# Side-chain substitutions in a minibinder for a DUF72 protein

A tryptophan sits on a helix of this target, a DUF72 domain-containing protein from Betaproteobacteria. The site around it mixes nonpolar side chains with hydroxyl groups and charges, and faces a 79-residue minibinder. Every structure and every effect on binding described here comes from computation, with nothing measured experimentally.

Target sequence: MKSNVLIHLGAEDWMHAAWRGRFYPDDLPDEWLLSYYNTQFKTVFLSSRKGGAAGTQDWSNWLSDTLEDFVFIVENSDGLQVPSSDRILVASPDWLVRHVYWLDDAPDLRALARRIAEHAATGVSLFVISREGGLDALQRAQTLREVMGY

Starting binder: MRRRRRRGRKLSPAAHRRIVRQIFRVLRSRARRVDRSGEMPEKVEIFEEEAEELSDEEALEVFRELLREVDELIRRARR

Predicted complex (target, then binder):
Amino acid sequence: MKSNVLIHLGAEDWMHAAWRGRFYPDDLPDEWLLSYYNTQFKTVFLSSRKGGAAGTQDWSNWLSDTLEDFVFIVENSDGLQVPSSDRILVASPDWLVRHVYWLDDAPDLRALARRIAEHAATGVSLFVISREGGLDALQRAQTLREVMGY
Amino acid sequence: MRRRRRRGRKLSPAAHRRIVRQIFRVLRSRARRVDRSGEMPEKVEIFEEEAEELSDEEALEVFRELLREVDELIRRARR
């Protein structure tokens, strides 16, 4: 049944200072953050800035820090270089429109529920992504997904 | 003279133990929700004690392996 998970939650980046003392333990070192993030999320969105600045060693560390079912969604940009991996999805603008719901800090949960239902009905994956890292909004989206049965 | 990752040093021994306890508690809690036998929560606790004595890098590797095992357990428990 895990291959049938269609609705995913995550954030843009795992590096959110406001998460320290809330989601992250206060003293958690930066190099442990992504593995800890993976305890709650199976995906992360990387802007062209972060994805474009990443070198080979960064990707090696990130892939080793996460489980094999964890997926990096990387905003496409000219000259983007990423390793060949089925865990790294380079997202075109059209792909982002089809697969990403951008979660703000005061989410319209009715709109999100309609989008989830559409994707569940068509079998097309949906990635619900918080750009600002609003933990309350992420929790509400998590609860909504669970109530809907996904 | 306190050094916070400026020269690649990760954690003092006391900070290492504190962090290991905190993050392994997350895995133990998740396992407890789905494993009524208590076997996986107990395994996590045993490896937490081991990880307290490992290097930062080795402890993180143990954490990732347990994360995989707990995640598999949760997936098998879902309906």

From the binder's first helix, Arg18 forms a salt bridge with target Asp27, while Ile19, Ile23 and Val26 lie along target Leu28, Trp32, Tyr36 and Thr39. From its third helix, Leu60, Phe63 and Leu67 cover target Trp32, Ser35 and Thr39, and Arg64 pairs with target Asp65. Both chains have a Leu67.

Each mutant is made from, and compared with, the incumbent, meaning the best design so far.

## Val26 to Met

What happens when Met replaces Val26 in the binder's first helix?

Prediction: The substitution is expected to hurt. Both side chains rest against target Tyr36 and Thr39, so the contacts do not explain the difference. A long, flexible methionine may fit less well than compact valine. The starting design stays.

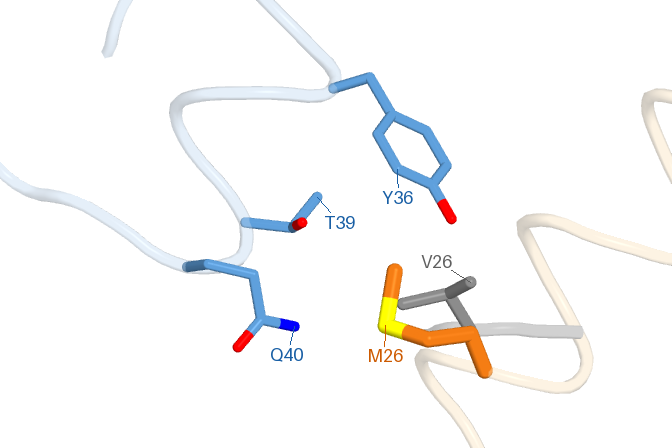
Binder Val26 (gray) to Met (orange), beside target Tyr36, Thr39 and Gln40 (blue). Dashes in these pictures mark polar contacts in a single prediction; some don't hold up in repeat predictions, and the text doesn't count them.

## Leu60 to His

How does the binder fare with Leu60 to His in its third helix?

Prediction: Histidine is predicted to be helpful. Like leucine, it lies against target Trp32, but its ring also hydrogen-bonds to target Ser35, plausibly suiting a spot where aromatic and polar groups meet. Binder Ile23 gains contact with target Leu28, and binder Phe63 with target Trp32. This mutant becomes the incumbent.

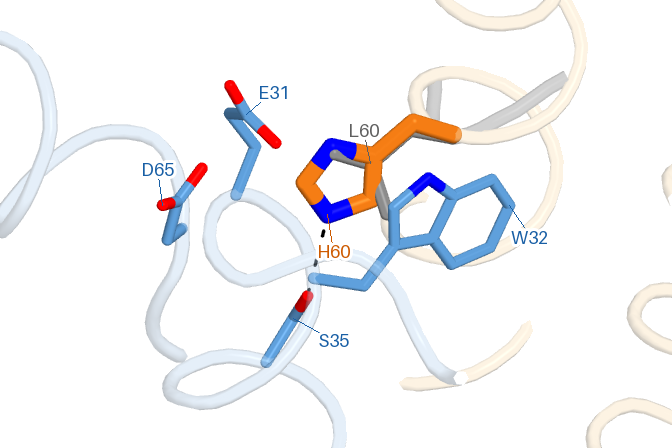
Binder Leu60 to His, with target Glu31, Trp32, Ser35 and Asp65.

## Gln22 to Val and Val26 to Asn

What follows from pairing Gln22 to Val with Val26 to Asn?

Prediction: The pair is expected to hurt and is dropped. Binder position 22 still meets target Pro25. Asn26 adds a hydrogen bond to target Tyr36 but gives up valine's contact with target Thr39, and binder Ile23 leaves target Leu28. This mutant alone cannot show which substitution is responsible.

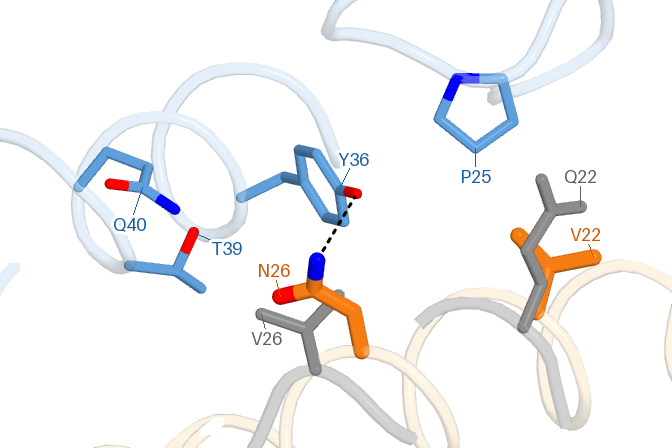
Binder Gln22 to Val and Val26 to Asn, with target Pro25, Tyr36 and Thr39.

## Arg18 to His and Ala59 to Val

What do Arg18 to His and Ala59 to Val do together?

Prediction: They are predicted to be very harmful, and neither is kept. His18 loses arginine's salt bridge to target Asp27 and only grazes target Asp26. On the third helix, Val59 touches target Trp32 as alanine did; binder Ile19 gains that ring while binder Phe63 loses it. Lost charge pairing and crowding may both contribute.

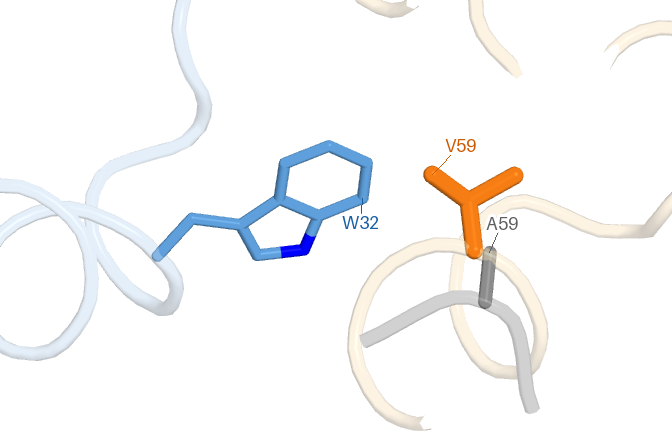
Binder Ala59 to Val, beside target Trp32.

## Asp56 to Leu and His60 to Val

How does the third helix take Asp56 to Leu with His60 to Val?

Prediction: This combination is expected to hurt badly. In the incumbent, which stays, Asp56 hydrogen-bonds to target Trp32 and His60 to target Ser35. Neither new side chain can make such bonds, but the mutant cannot be placed reliably on the target, so its contacts are unknown.

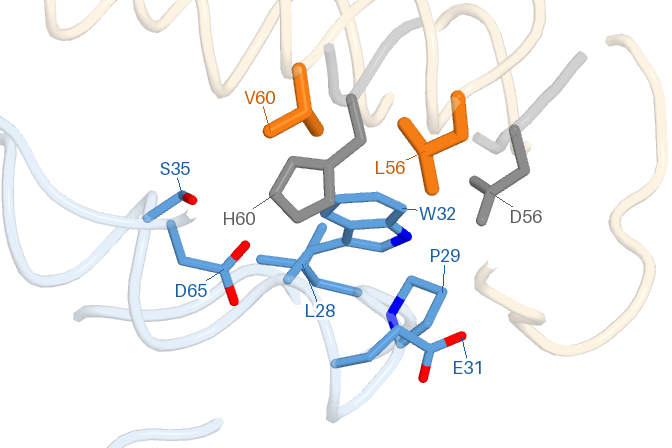
Binder Asp56 to Leu and His60 to Val, near target Glu31, Trp32 and Ser35.

## Ile19 to Phe

What is the effect of Ile19 to Phe in the first helix?

Prediction: Phenylalanine is predicted to be harmful. Isoleucine contacts target Asp27 and Leu28; the ring keeps Leu28 and reaches target Pro29 and Trp32, but leaves Asp27. It may be too bulky to sit well against this loop. Ile19 stays.

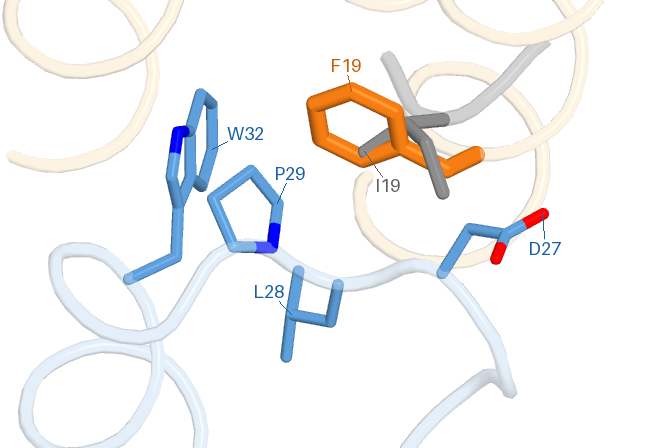
Binder Ile19 to Phe, with target Asp27, Leu28, Pro29 and Trp32.

## Asp56 to Asn and Arg64 to Glu

What comes of combining Asp56 to Asn with Arg64 to Glu?

Prediction: Together they are expected to hurt, so both are discarded. Asn56 keeps the hydrogen bond to target Trp32 and leans on its ring. Glu64 replaces a salt bridge to target Asp65 with neighboring negative charges. That repulsion is a likely cost, even though binder Arg5 now pairs with the same aspartate.

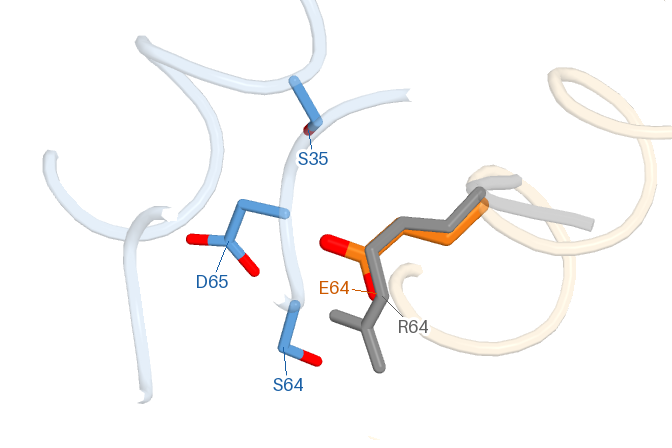
Binder Arg64 to Glu, with target Ser35, Ser64 and Asp65.

## Gln22 to Val

What does Gln22 to Val do alone?

Prediction: It is predicted to be harmless, with no clear gain, and the incumbent stands. Either side chain rests on target Pro25. This points to Asn26 as the likely problem when the two were combined.

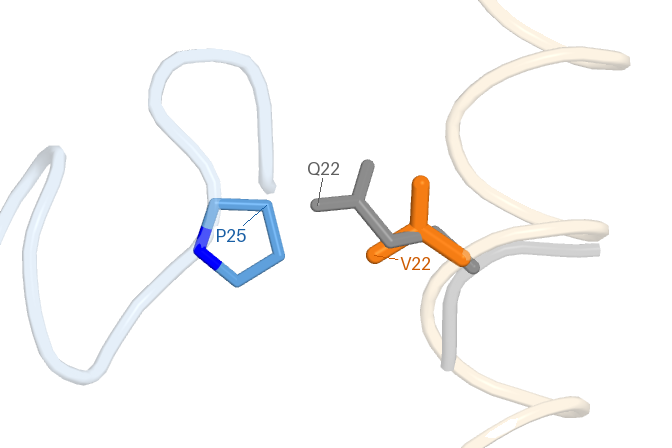
Binder Gln22 to Val, beside target Pro25.

## Gln22 to Glu and Arg75 to Lys

How does a mutant with Gln22 to Glu and Arg75 to Lys compare?

Prediction: The pair is expected to help. Glu22 maintains the contact with target Pro25. Late in the third helix, Arg75 has no stable partner in the incumbent, whereas Lys75 forms a salt bridge with target Asp69, as arginine did in the starting design, despite the positive target Lys42 nearby. Credit cannot be divided, and both substitutions enter the incumbent.

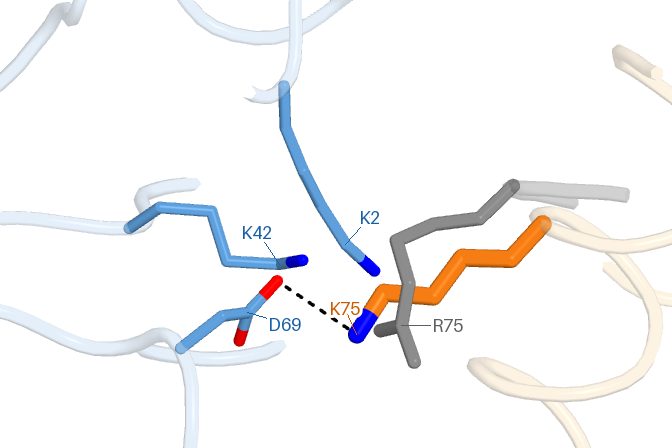
Binder Arg75 to Lys, with target Lys2, Lys42 and Asp69.

## Leu67 to Ile

What happens when binder Leu67 becomes its isomer, Ile?

Prediction: The swap is predicted to be harmful. Leucine nestles among target Asn38, Thr39 and Leu67. Isoleucine trades Asn38 for target Ser35, and binder Val26 loses target Thr39. Shape seems to matter here beyond hydrophobicity, and leucine is retained.

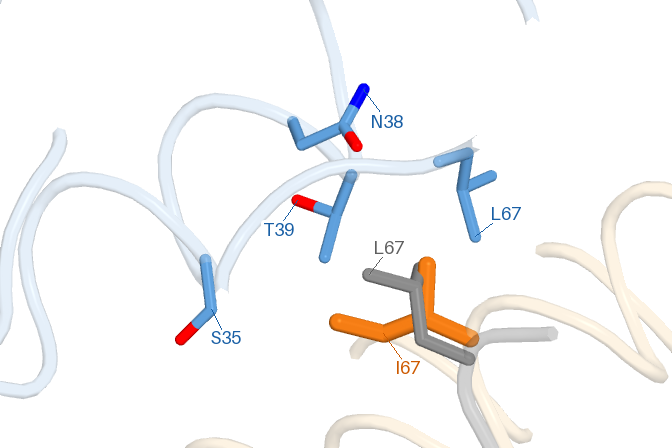
Binder Leu67 to Ile, with target Ser35, Asn38, Thr39 and Leu67.

## Arg18 to His and Ala59 to Gly

What results from Arg18 to His alongside Ala59 to Gly?

Prediction: These are expected to hurt greatly and are set aside. The salt bridge to target Asp27 disappears, His18 finds no lasting partner, and Gly59, lacking alanine's methyl group, only skims target Trp32. Both His18 mutants fare badly, which suggests that arginine matters, but each also alters position 59.

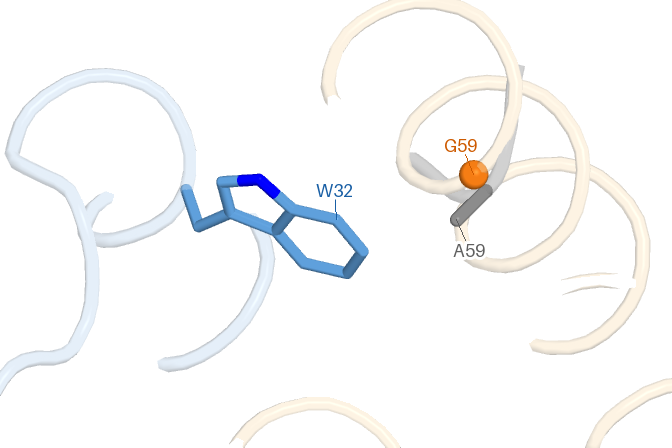
Binder Ala59 to Gly, beside target Trp32.

## Ile19 to Met and Arg64 to Tyr

How do Ile19 to Met and Arg64 to Tyr affect the design?

Prediction: The combination is predicted to be harmful. Met19, like phenylalanine, exchanges target Asp27 for Pro29 and Trp32. Tyr64 spreads over target Asp65, Thr66 and Leu67 and hydrogen-bonds to the Thr66 backbone, but cannot form arginine's salt bridge. The new contacts apparently do not repay the losses, and the incumbent holds.

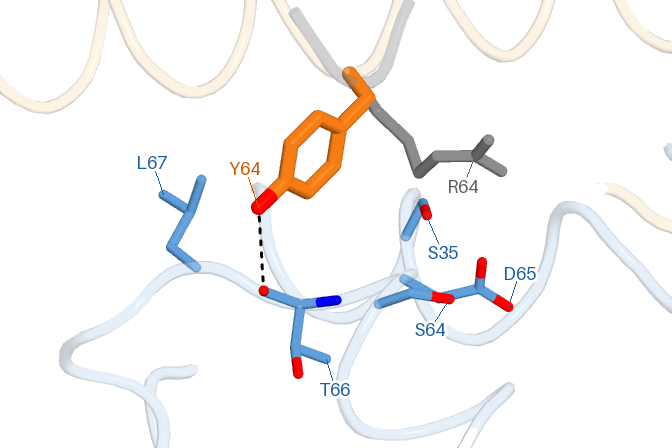
Binder Arg64 to Tyr, with target Asp65, Thr66 and Leu67.

## Phe63 to Tyr and Leu67 to Thr

What if the binder takes both Phe63 to Tyr and Leu67 to Thr?

Prediction: This is expected to hurt severely, and neither is adopted. Tyr63 keeps target Trp32 and Ser35 but loses Tyr36 and Thr39, while Thr67 retains only target Leu67. The binder shifts on the target, rearranging first-helix contacts too. Added hydroxyl groups and a shorter side chain at 67 may disrupt this snug patch.

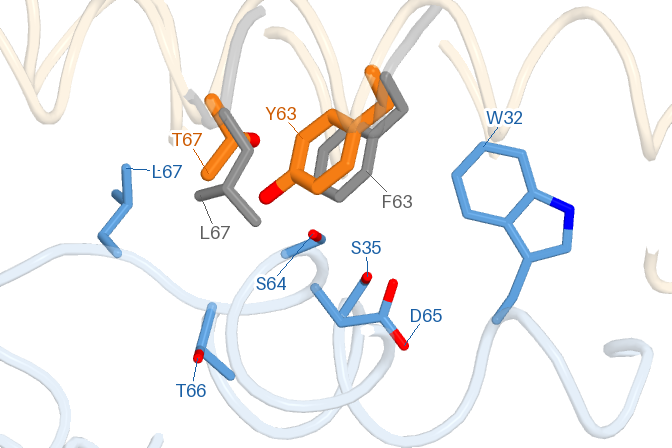
Binder Phe63 to Tyr and Leu67 to Thr, with the old binder overlaid on the new pose, near target Trp32, Ser35 and Leu67.

## Ile19 to Val and Asp56 to Asn

Where does Ile19 to Val with Asp56 to Asn leave the design?

Prediction: The pair is predicted to be harmless but no better, so the incumbent remains. Val19 preserves isoleucine's contacts with target Asp27 and Leu28. Asp56 only brushes target Trp32 in this incumbent, while Asn56 hydrogen-bonds to it and to target Glu31. Binder Val26 loses target Thr39, perhaps offsetting any gain.

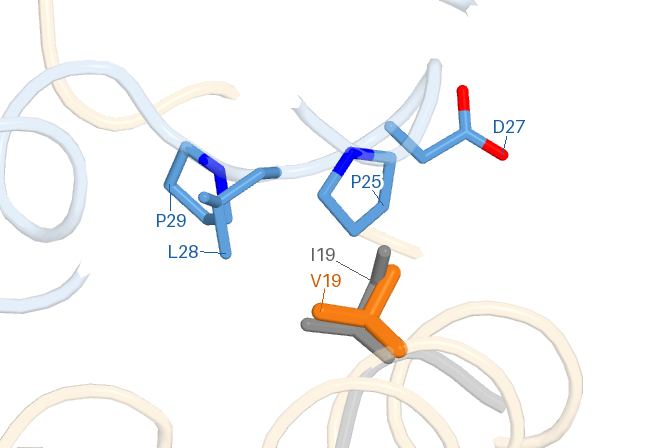
Binder Ile19 to Val, with target Pro25, Asp27, Leu28 and Pro29.

## Arg6 to Met and Leu67 to Ala

What is the outcome of Arg6 to Met, in a binder loop, with Leu67 to Ala?

Prediction: They are predicted to be very harmful and are not carried forward. Position 6 hardly reaches the target before or after. Ala67 loses target Asn38 and Thr39 and scarcely meets target Leu67, making the missing leucine bulk the likelier cause.

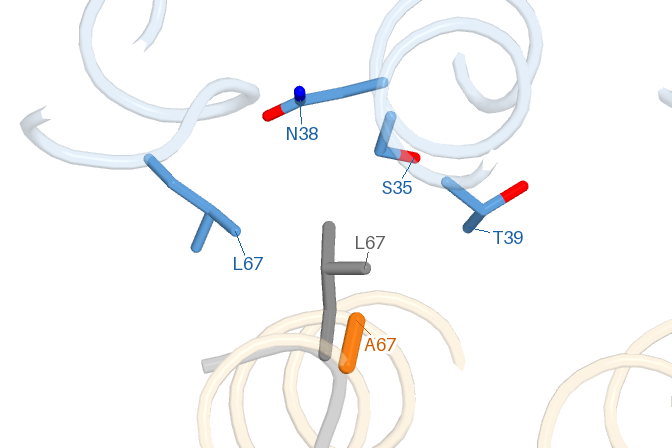
Binder Leu67 to Ala, with target Ser35, Asn38, Thr39 and Leu67.

## Lys75 to Phe

How does the binder respond to Lys75 to Phe?

Prediction: Phenylalanine is expected to hurt. It touches target Met1 and removes the like charge near target Lys42, but forfeits the salt bridge to target Asp69. That pairing appears to be worth more, and lysine stays.

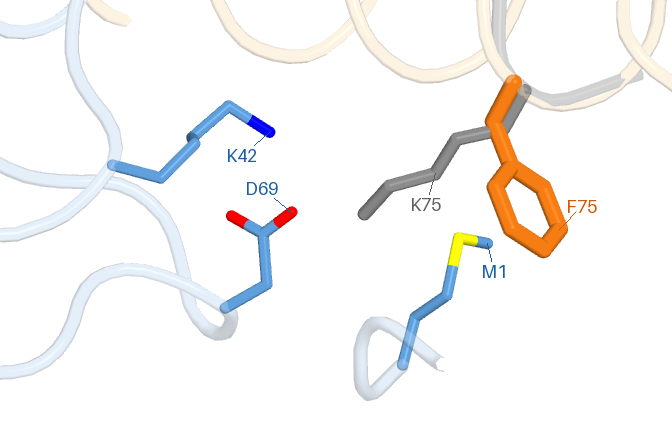
Binder Lys75 to Phe, with target Met1, Lys42 and Asp69.

## Ile19 to Val and Asp56 to Gln

What happens when Ile19 to Val accompanies Asp56 to Gln?

Prediction: This pair is predicted to be helpful, and the mutant becomes the incumbent. Val19 keeps target Asp27 and Leu28 and adds target Trp32, which binder Phe63 releases. Gln56 lightly touches that ring, as aspartate did, along with target Pro29 and Glu31. Since Val19 with Asn56 brings no gain, glutamine makes the difference in this setting, though its faint contacts do not explain why.

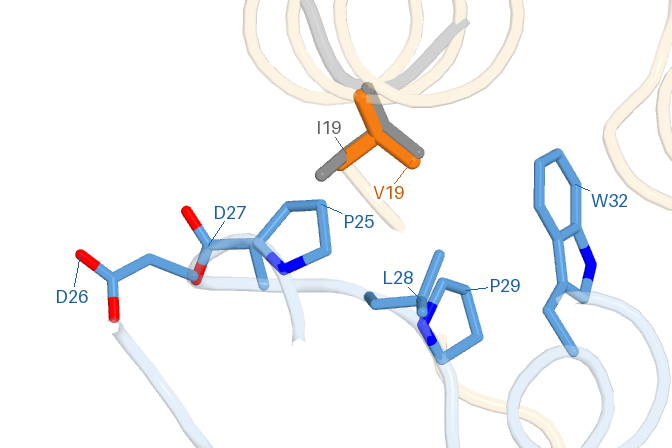
Binder Ile19 to Val, with target Asp27, Leu28, Pro29 and Trp32.

## What this target wants from a binder

The best design overall carries Ile19 to Val, Gln22 to Glu, Asp56 to Gln, Leu60 to His and Arg75 to Lys. It is predicted to bind far better than the start, with a confidently modelled interface.

Final binder: MRRRRRRGRKLSPAAHRRVVREIFRVLRSRARRVDRSGEMPEKVEIFEEEAEELSQEEAHEVFRELLREVDELIKRARR

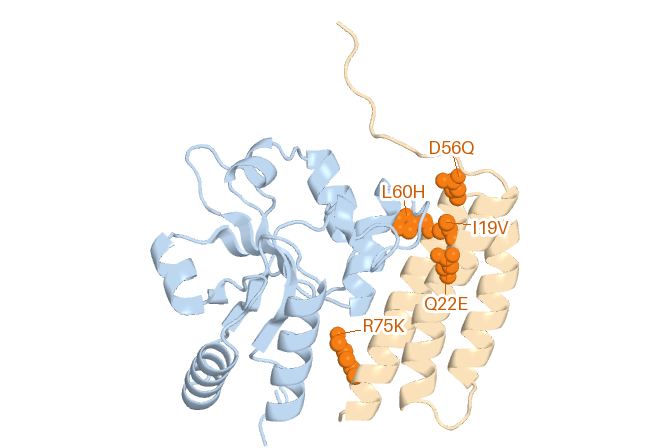
The final complex, with the target pale blue, the binder pale orange and side chains that differ from the start as orange spheres.

The predictions favor close-fitting side chains along target Trp32, Tyr36 and Thr39: valine at binder position 26, leucine at 67 and, on less direct evidence, alanine at 59 and phenylalanine at 63. At 60 they prefer histidine, which both meets target Trp32 and hydrogen-bonds to target Ser35. Valine or isoleucine suits binder position 19, with glutamine at 56 favored alongside valine. Position 22 tolerates varied chemistry.

Around this center, the favored designs set positive charges against the target's aspartates: binder Arg18 with Asp27, Arg64 with Asp65 and Lys75 with Asp69. Binder Ile23 on the target's aromatic rings, Arg30 bonded to the target Thr39 backbone and Asp71 paired with target Lys42 also support the modelled interface, but are untested by substitution.

The predictions argue against removing those positive charges, placing a long or aromatic side chain at binder position 19, lengthening Val26 or making it polar, and shrinking or rebranching binder Leu67. An added contact or hydrogen bond is not enough on its own to make a design better.